# Substitutions in a nanobody against a DUF2917 protein

The target was a DUF2917 family protein from Betaproteobacteria.

Target sequence: MDLRTESAVLELQPGQVIALDDAQGTSVRARCGALWLTEEGQTQDFVLGAGERRVIASRGRTLIQAMQTSWVSIRPTQFA

Starting nanobody, numbered sequentially along its chain: QVQLQESGGGLVQPGGSLRLSCAASGDTSIIESMGWYRQSPGKQRELVATILRSGMEIHVYSVKGRFTISRENAKNAWYLQMNSLKPEDTGVYYCHAGLSDDGISWGQGTQVTVSS

All structures and binding effects here came from computation, not measurement.

1. The first design changed the binder's S to T at position 54 and I to F at position 58, both in CDR2. S54 had hydrogen-bonded to target E6, while I58 lay against target L10, I18, L20 and I74. In this variant, the predicted hold on the target was far weaker. T54 kept only its backbone bond, and F58 lost target L10 and I18, suggesting that a flat ring fitted this aliphatic patch poorly.

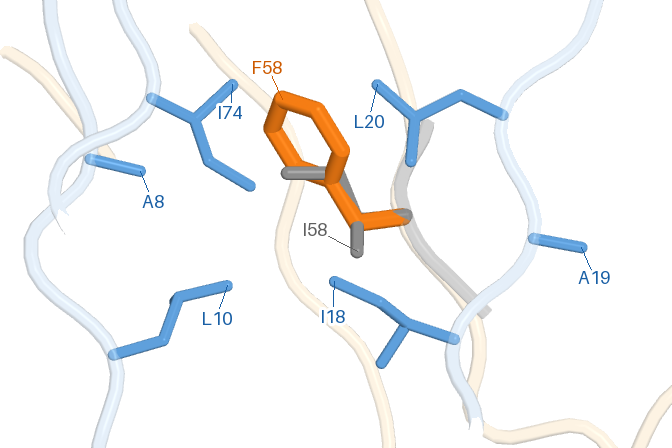
I to F at position 58 (old side chain gray, new orange), with target L10, I18, L20 and I74 in blue. Throughout, dashed lines are the polar contacts of just the one model drawn; the text counts only contacts that most of the models share.

2. The same two residues were replaced differently: S to H at position 54 and I to Y at position 58. Modelled binding was greatly diminished. H54 touched target E6 and P76 without serine's side-chain hydrogen bond. Y58 lost target L10 and I18, again a likely mismatch of shape.

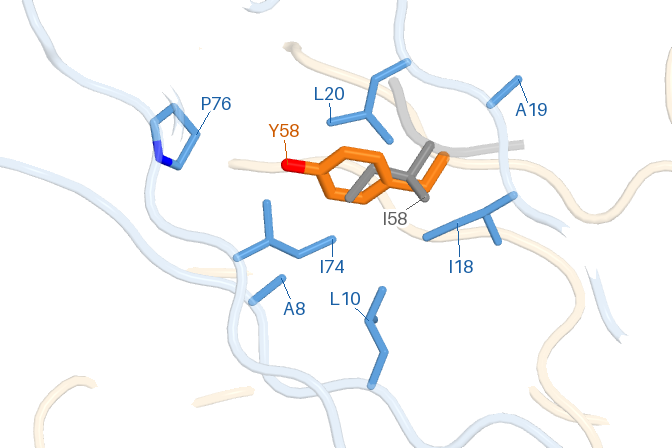
I to Y at position 58, with target L10, I18, L20 and I74.

3. Next came I to T at position 58 and H to Y at position 59, whose backbone paired with target A19. According to the prediction, the binder became worse at holding the target. The backbone pairing survived, but T58 no longer reached target L10 or I74. Threonine was probably too small and polar for that patch.

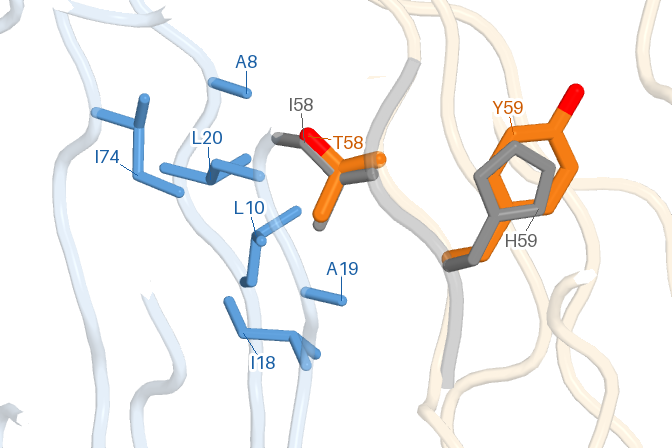
I to T at position 58 and H to Y at position 59, with target I18, A19 and L20.

4. This design combined S to A at position 33, in CDR1 beside target A8, with L to I at position 52, in CDR2 against target S7, A8 and P76. With these substitutions, predicted affinity was roughly preserved, and the starting design was retained. Both positions kept their partners, and I52 added target E6 and I74, perhaps offsetting hydrogen bonds lost by binder E32 and S54.

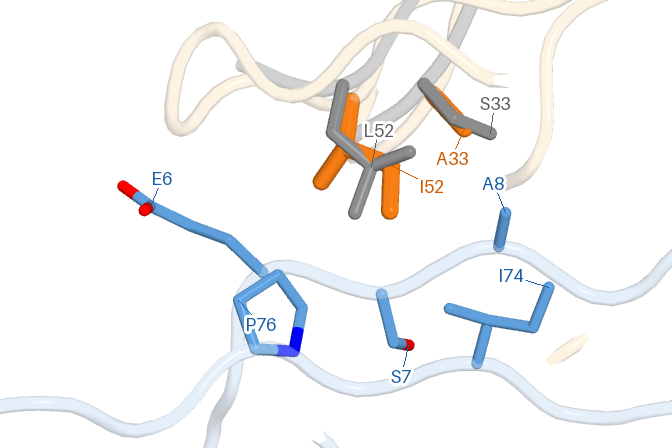
L to I at position 52 and S to A at position 33, with target A8, I74 and P76.

5. The substitutions were E to H at position 32 and S to E at position 54, where the old residues hydrogen-bonded to target S7 and E6, respectively. Per the model, affinity hardly moved. Those bonds disappeared, leaving H32 against target E6 and E54 against target P76, so they seemed dispensable.

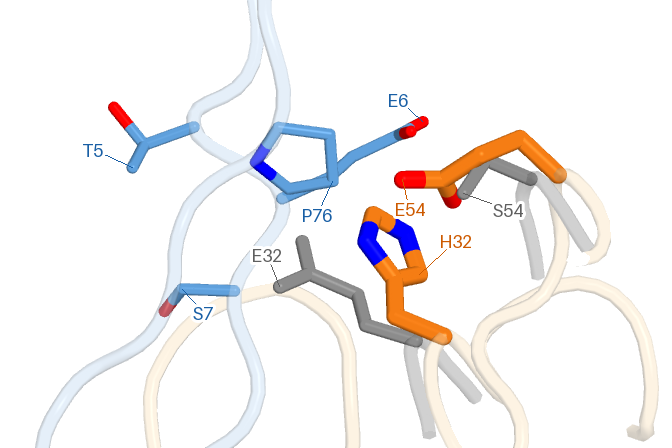
E to H at position 32 and S to E at position 54, with target E6, S7 and P76.

6. L to F at position 52, facing target S7, A8 and P76, accompanied D to Y at position 102, a CDR3 site that grazed target R31. This variant's computed hold was weaker. F52 reached the same residues as the tolerated isoleucine, while Y102 met target V9 and hydrogen-bonded to target R75. The contacts did not explain the decline.

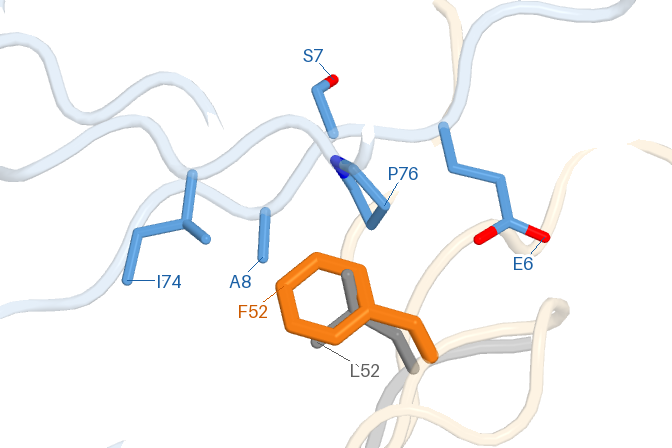
L to F at position 52, with target S7, A8, I74 and P76.

7. Here M to L at position 56 was examined with I to M at position 104. M56 had rested on target A23, T26 and P76, and I104 on target W71. Predicted binding was essentially unaffected. Both new side chains only brushed the target, though a new salt bridge from binder K64 to target D21 may have compensated.

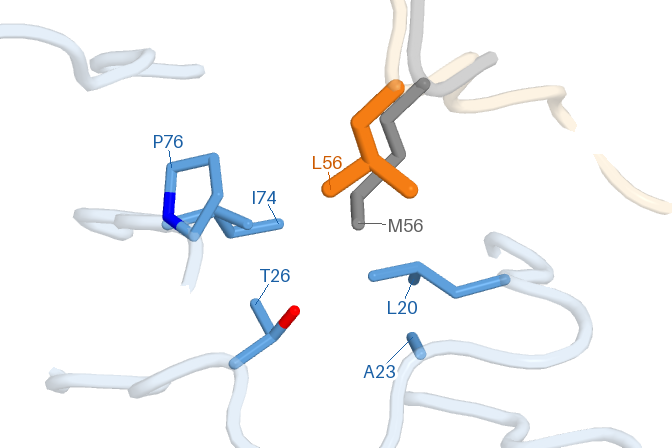
M to L at position 56, with target A23, T26 and P76.

8. E to A at position 32 and L to Y at position 52 replaced two residues that both contacted target S7. The prediction made this binder worse at holding the target. Y52 hydrogen-bonded to the backbone of target I74, but binder positions 32, 33, 52 and 54 largely let go of target E6 through A8. The bulky ring may have displaced that segment.

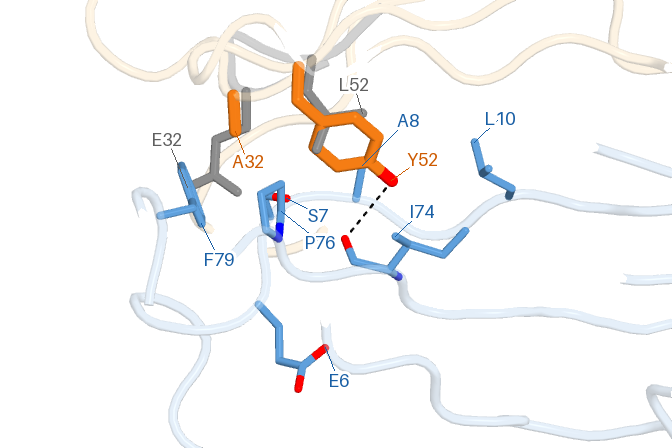
L to Y at position 52 and E to A at position 32, with target E6, S7, A8 and I74.

9. In CDR3, G to T at position 98 and S to E at position 100 replaced residues with no lasting target contact. Predicted affinity climbed, and this became the best design so far, with both substitutions carried forward. T98 settled against target A8 and V9 and hydrogen-bonded to the latter's backbone, while E100 stayed free. Threonine's methyl and hydroxyl plausibly suited this strand, although neither substitution was tested alone.

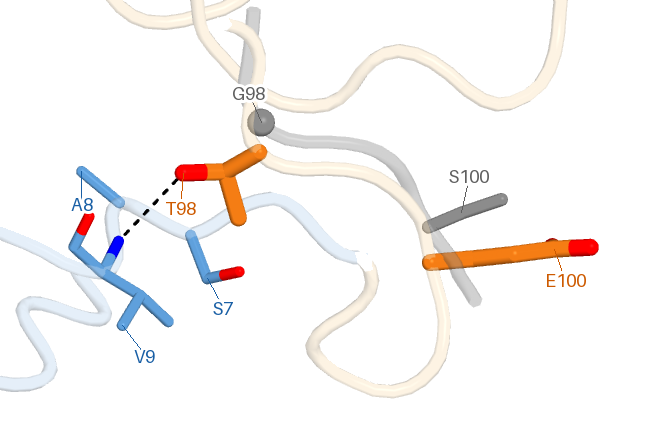
G to T at position 98 and S to E at position 100, with target S7, A8 and V9.

10. L to E at position 52 came with E to D at position 57. L52 had touched target E6, S7, A8 and P76, whereas E57 only skimmed target A19. Per the model, affinity fell far below that of the best design so far. No reliable bound arrangement emerged, so contacts offered no explanation, but burying a negative charge near target E6 could have been costly.

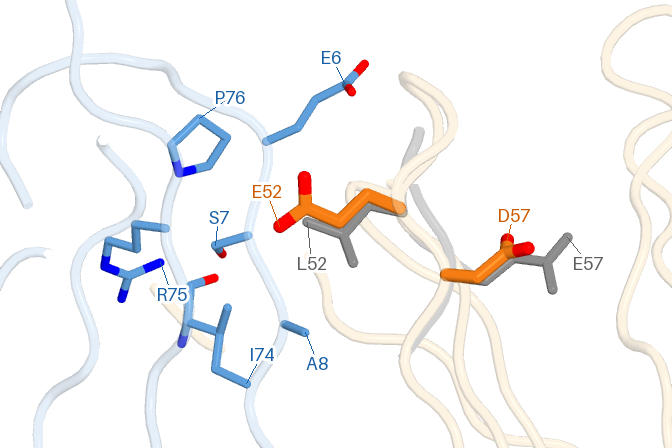
L to E at position 52 and E to D at position 57, with target E6, A8 and P76.

11. The next pair was S to F at position 33 and D to E at position 102. S33 had hydrogen-bonded to target S7, and D102 formed salt bridges with target R31 and R75. In this variant, the modelled hold was much weaker. F33 met target A8, V9 and L10, E102 kept only the bridge to R31, and binder E32 lost target E6 and S7. Crowding and lost charge pairing may both have contributed.

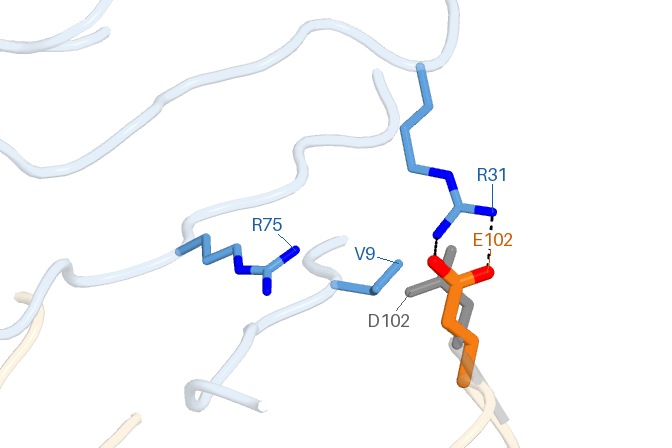
D to E at position 102, with target V9, R31 and R75.

12. G to R at position 103, which had no stable partner, was tried with I to L at position 104, beside target W71. Predicted binding was enhanced, and both were carried forward in the new best design so far. L104 touched target V9 as well as W71, and binder T98 gained target S7. R103 made no persistent contact, so better hydrophobic fit was a plausible cause, though not an isolated one.

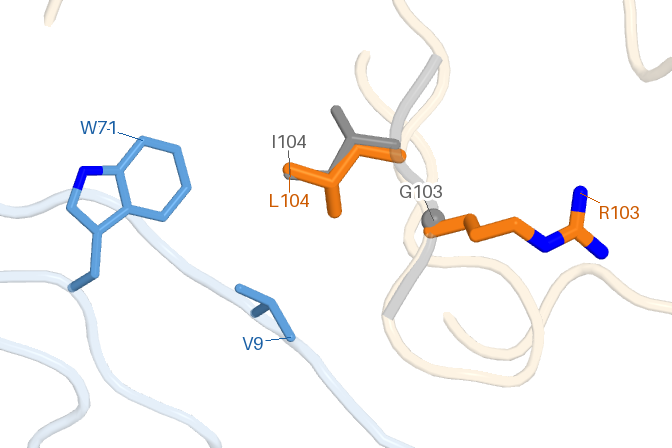
I to L at position 104 and G to R at position 103, with target V9 and W71.

13. CDR1 received I to S at position 30 and E to D at position 32. I30 had no regular partner, while E32 lay along target T5, E6 and S7. According to the prediction, the binder held about as well as before. D32 formed a salt bridge with target R4, perhaps balancing a hydrogen bond lost between binder R53 and target T5.

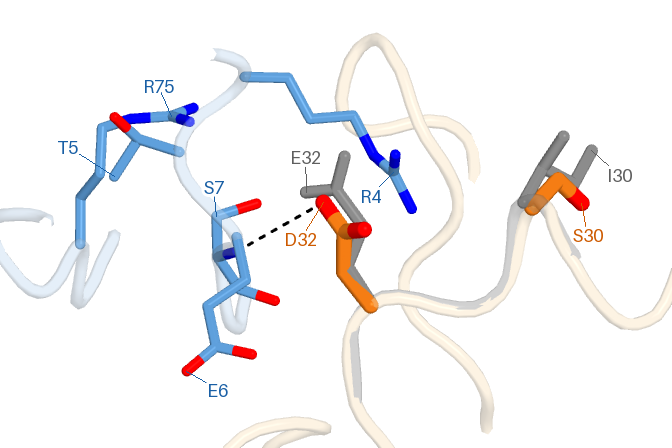
E to D at position 32 and I to S at position 30, with target R4 through S7.

14. E to D at position 32 returned, now with L to M at position 104, which contacted target V9 and W71. Expected affinity stayed about level. M104 kept both partners, and the same exchange of polar contacts occurred at target R4 and T5, apparently an even trade.

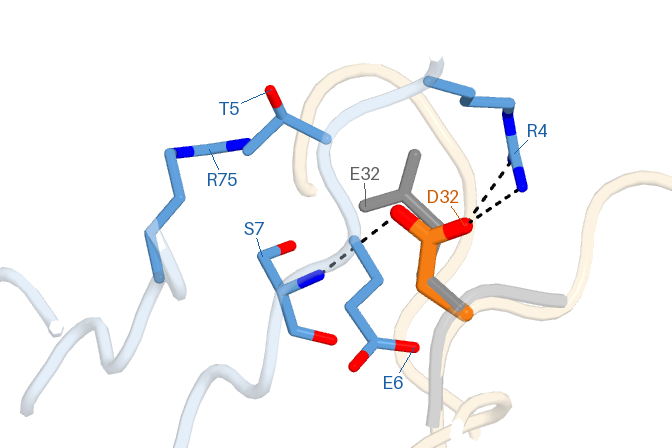
E to D at position 32, with target R4 through S7.

15. This design made R to I at position 53 and M to L at position 56. R53 had hydrogen-bonded to target T5 and E6, and M56 touched target A23 and P76. Per the model, affinity was little altered. I53 kept the bond to E6 through its own backbone, and L56 made only glancing contacts, suggesting that neither original side chain was essential.

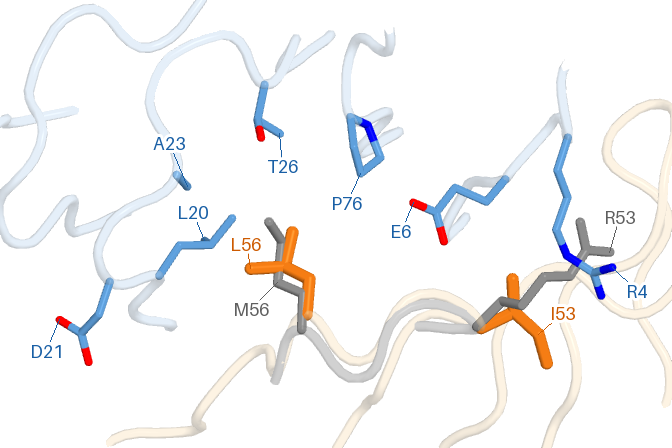
M to L at position 56 and R to I at position 53, with target E6, A23 and P76.

16. I to M at position 58, on the aliphatic patch around target L10, was paired with L to M at position 104, against target V9 and W71. The predicted hold was weaker. M104 retained its contacts, but M58 lost target L10 and I18. Since M104 had been tolerated earlier, losing isoleucine's branched shape was the likelier cause.

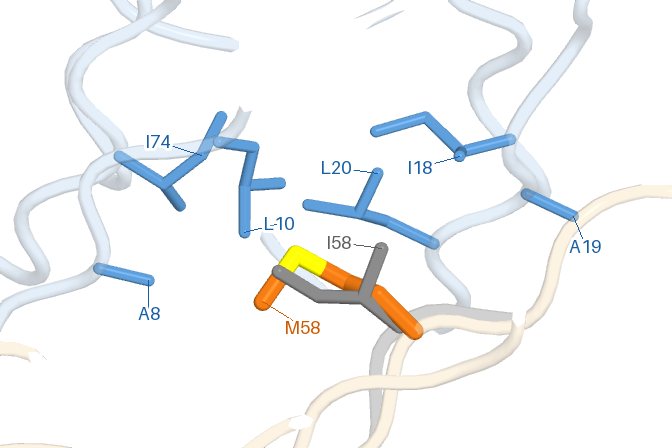
I to M at position 58, with target L10, I18, L20 and I74.

17. Here the substitutions were L to A at position 52 and T to S at position 98. L52 had leaned on target E6, S7 and P76, and T98 on target S7, A8 and V9. Computed binding was sharply diminished. A52 had no sustained contact, S98 kept only its hydrogen bond to target V9, and binder R53 lost its hydrogen bonds. Trimming both side chains probably left gaps in the interface.

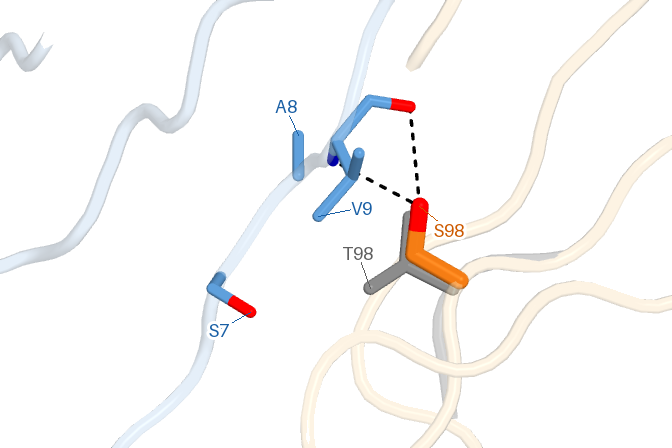
T to S at position 98, with target S7, A8 and V9.

The best design overall was design 12, predicted to bind better than the start. It carried G to T at position 98, S to E at position 100, G to R at position 103 and I to L at position 104.

Final sequence: QVQLQESGGGLVQPGGSLRLSCAASGDTSIIESMGWYRQSPGKQRELVATILRSGMEIHVYSVKGRFTISRENAKNAWYLQMNSLKPEDTGVYYCHATLEDDRLSWGQGTQVTVSS

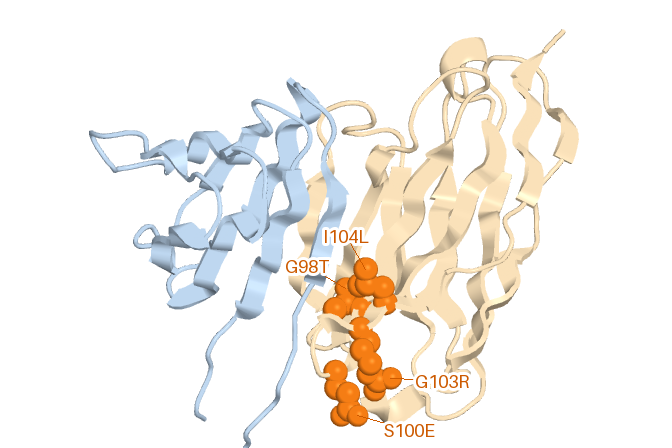
The final complex, with the target pale blue, the binder pale orange and the substituted side chains as orange spheres.

The predictions favored branched, medium-sized side chains at the heart of the interface: isoleucine at binder position 58 for target L10, I18, L20 and I74, and leucine or isoleucine at 52 near target S7 and P76. In CDR3, they favored threonine at 98 along target S7 through V9, and leucine or methionine at 104 against target V9 and W71. Binder Y37, R45, L47 and Y61 supplied framework contacts but were never varied, while positions 32, 53, 54 and 56 tolerated some change.

The choices to avoid were aromatic residues, threonine or methionine at 58, aromatic, acidic or tiny residues at 52, and possibly a large ring at 33. Because substitutions always came in pairs, each of these preferences remained an inference.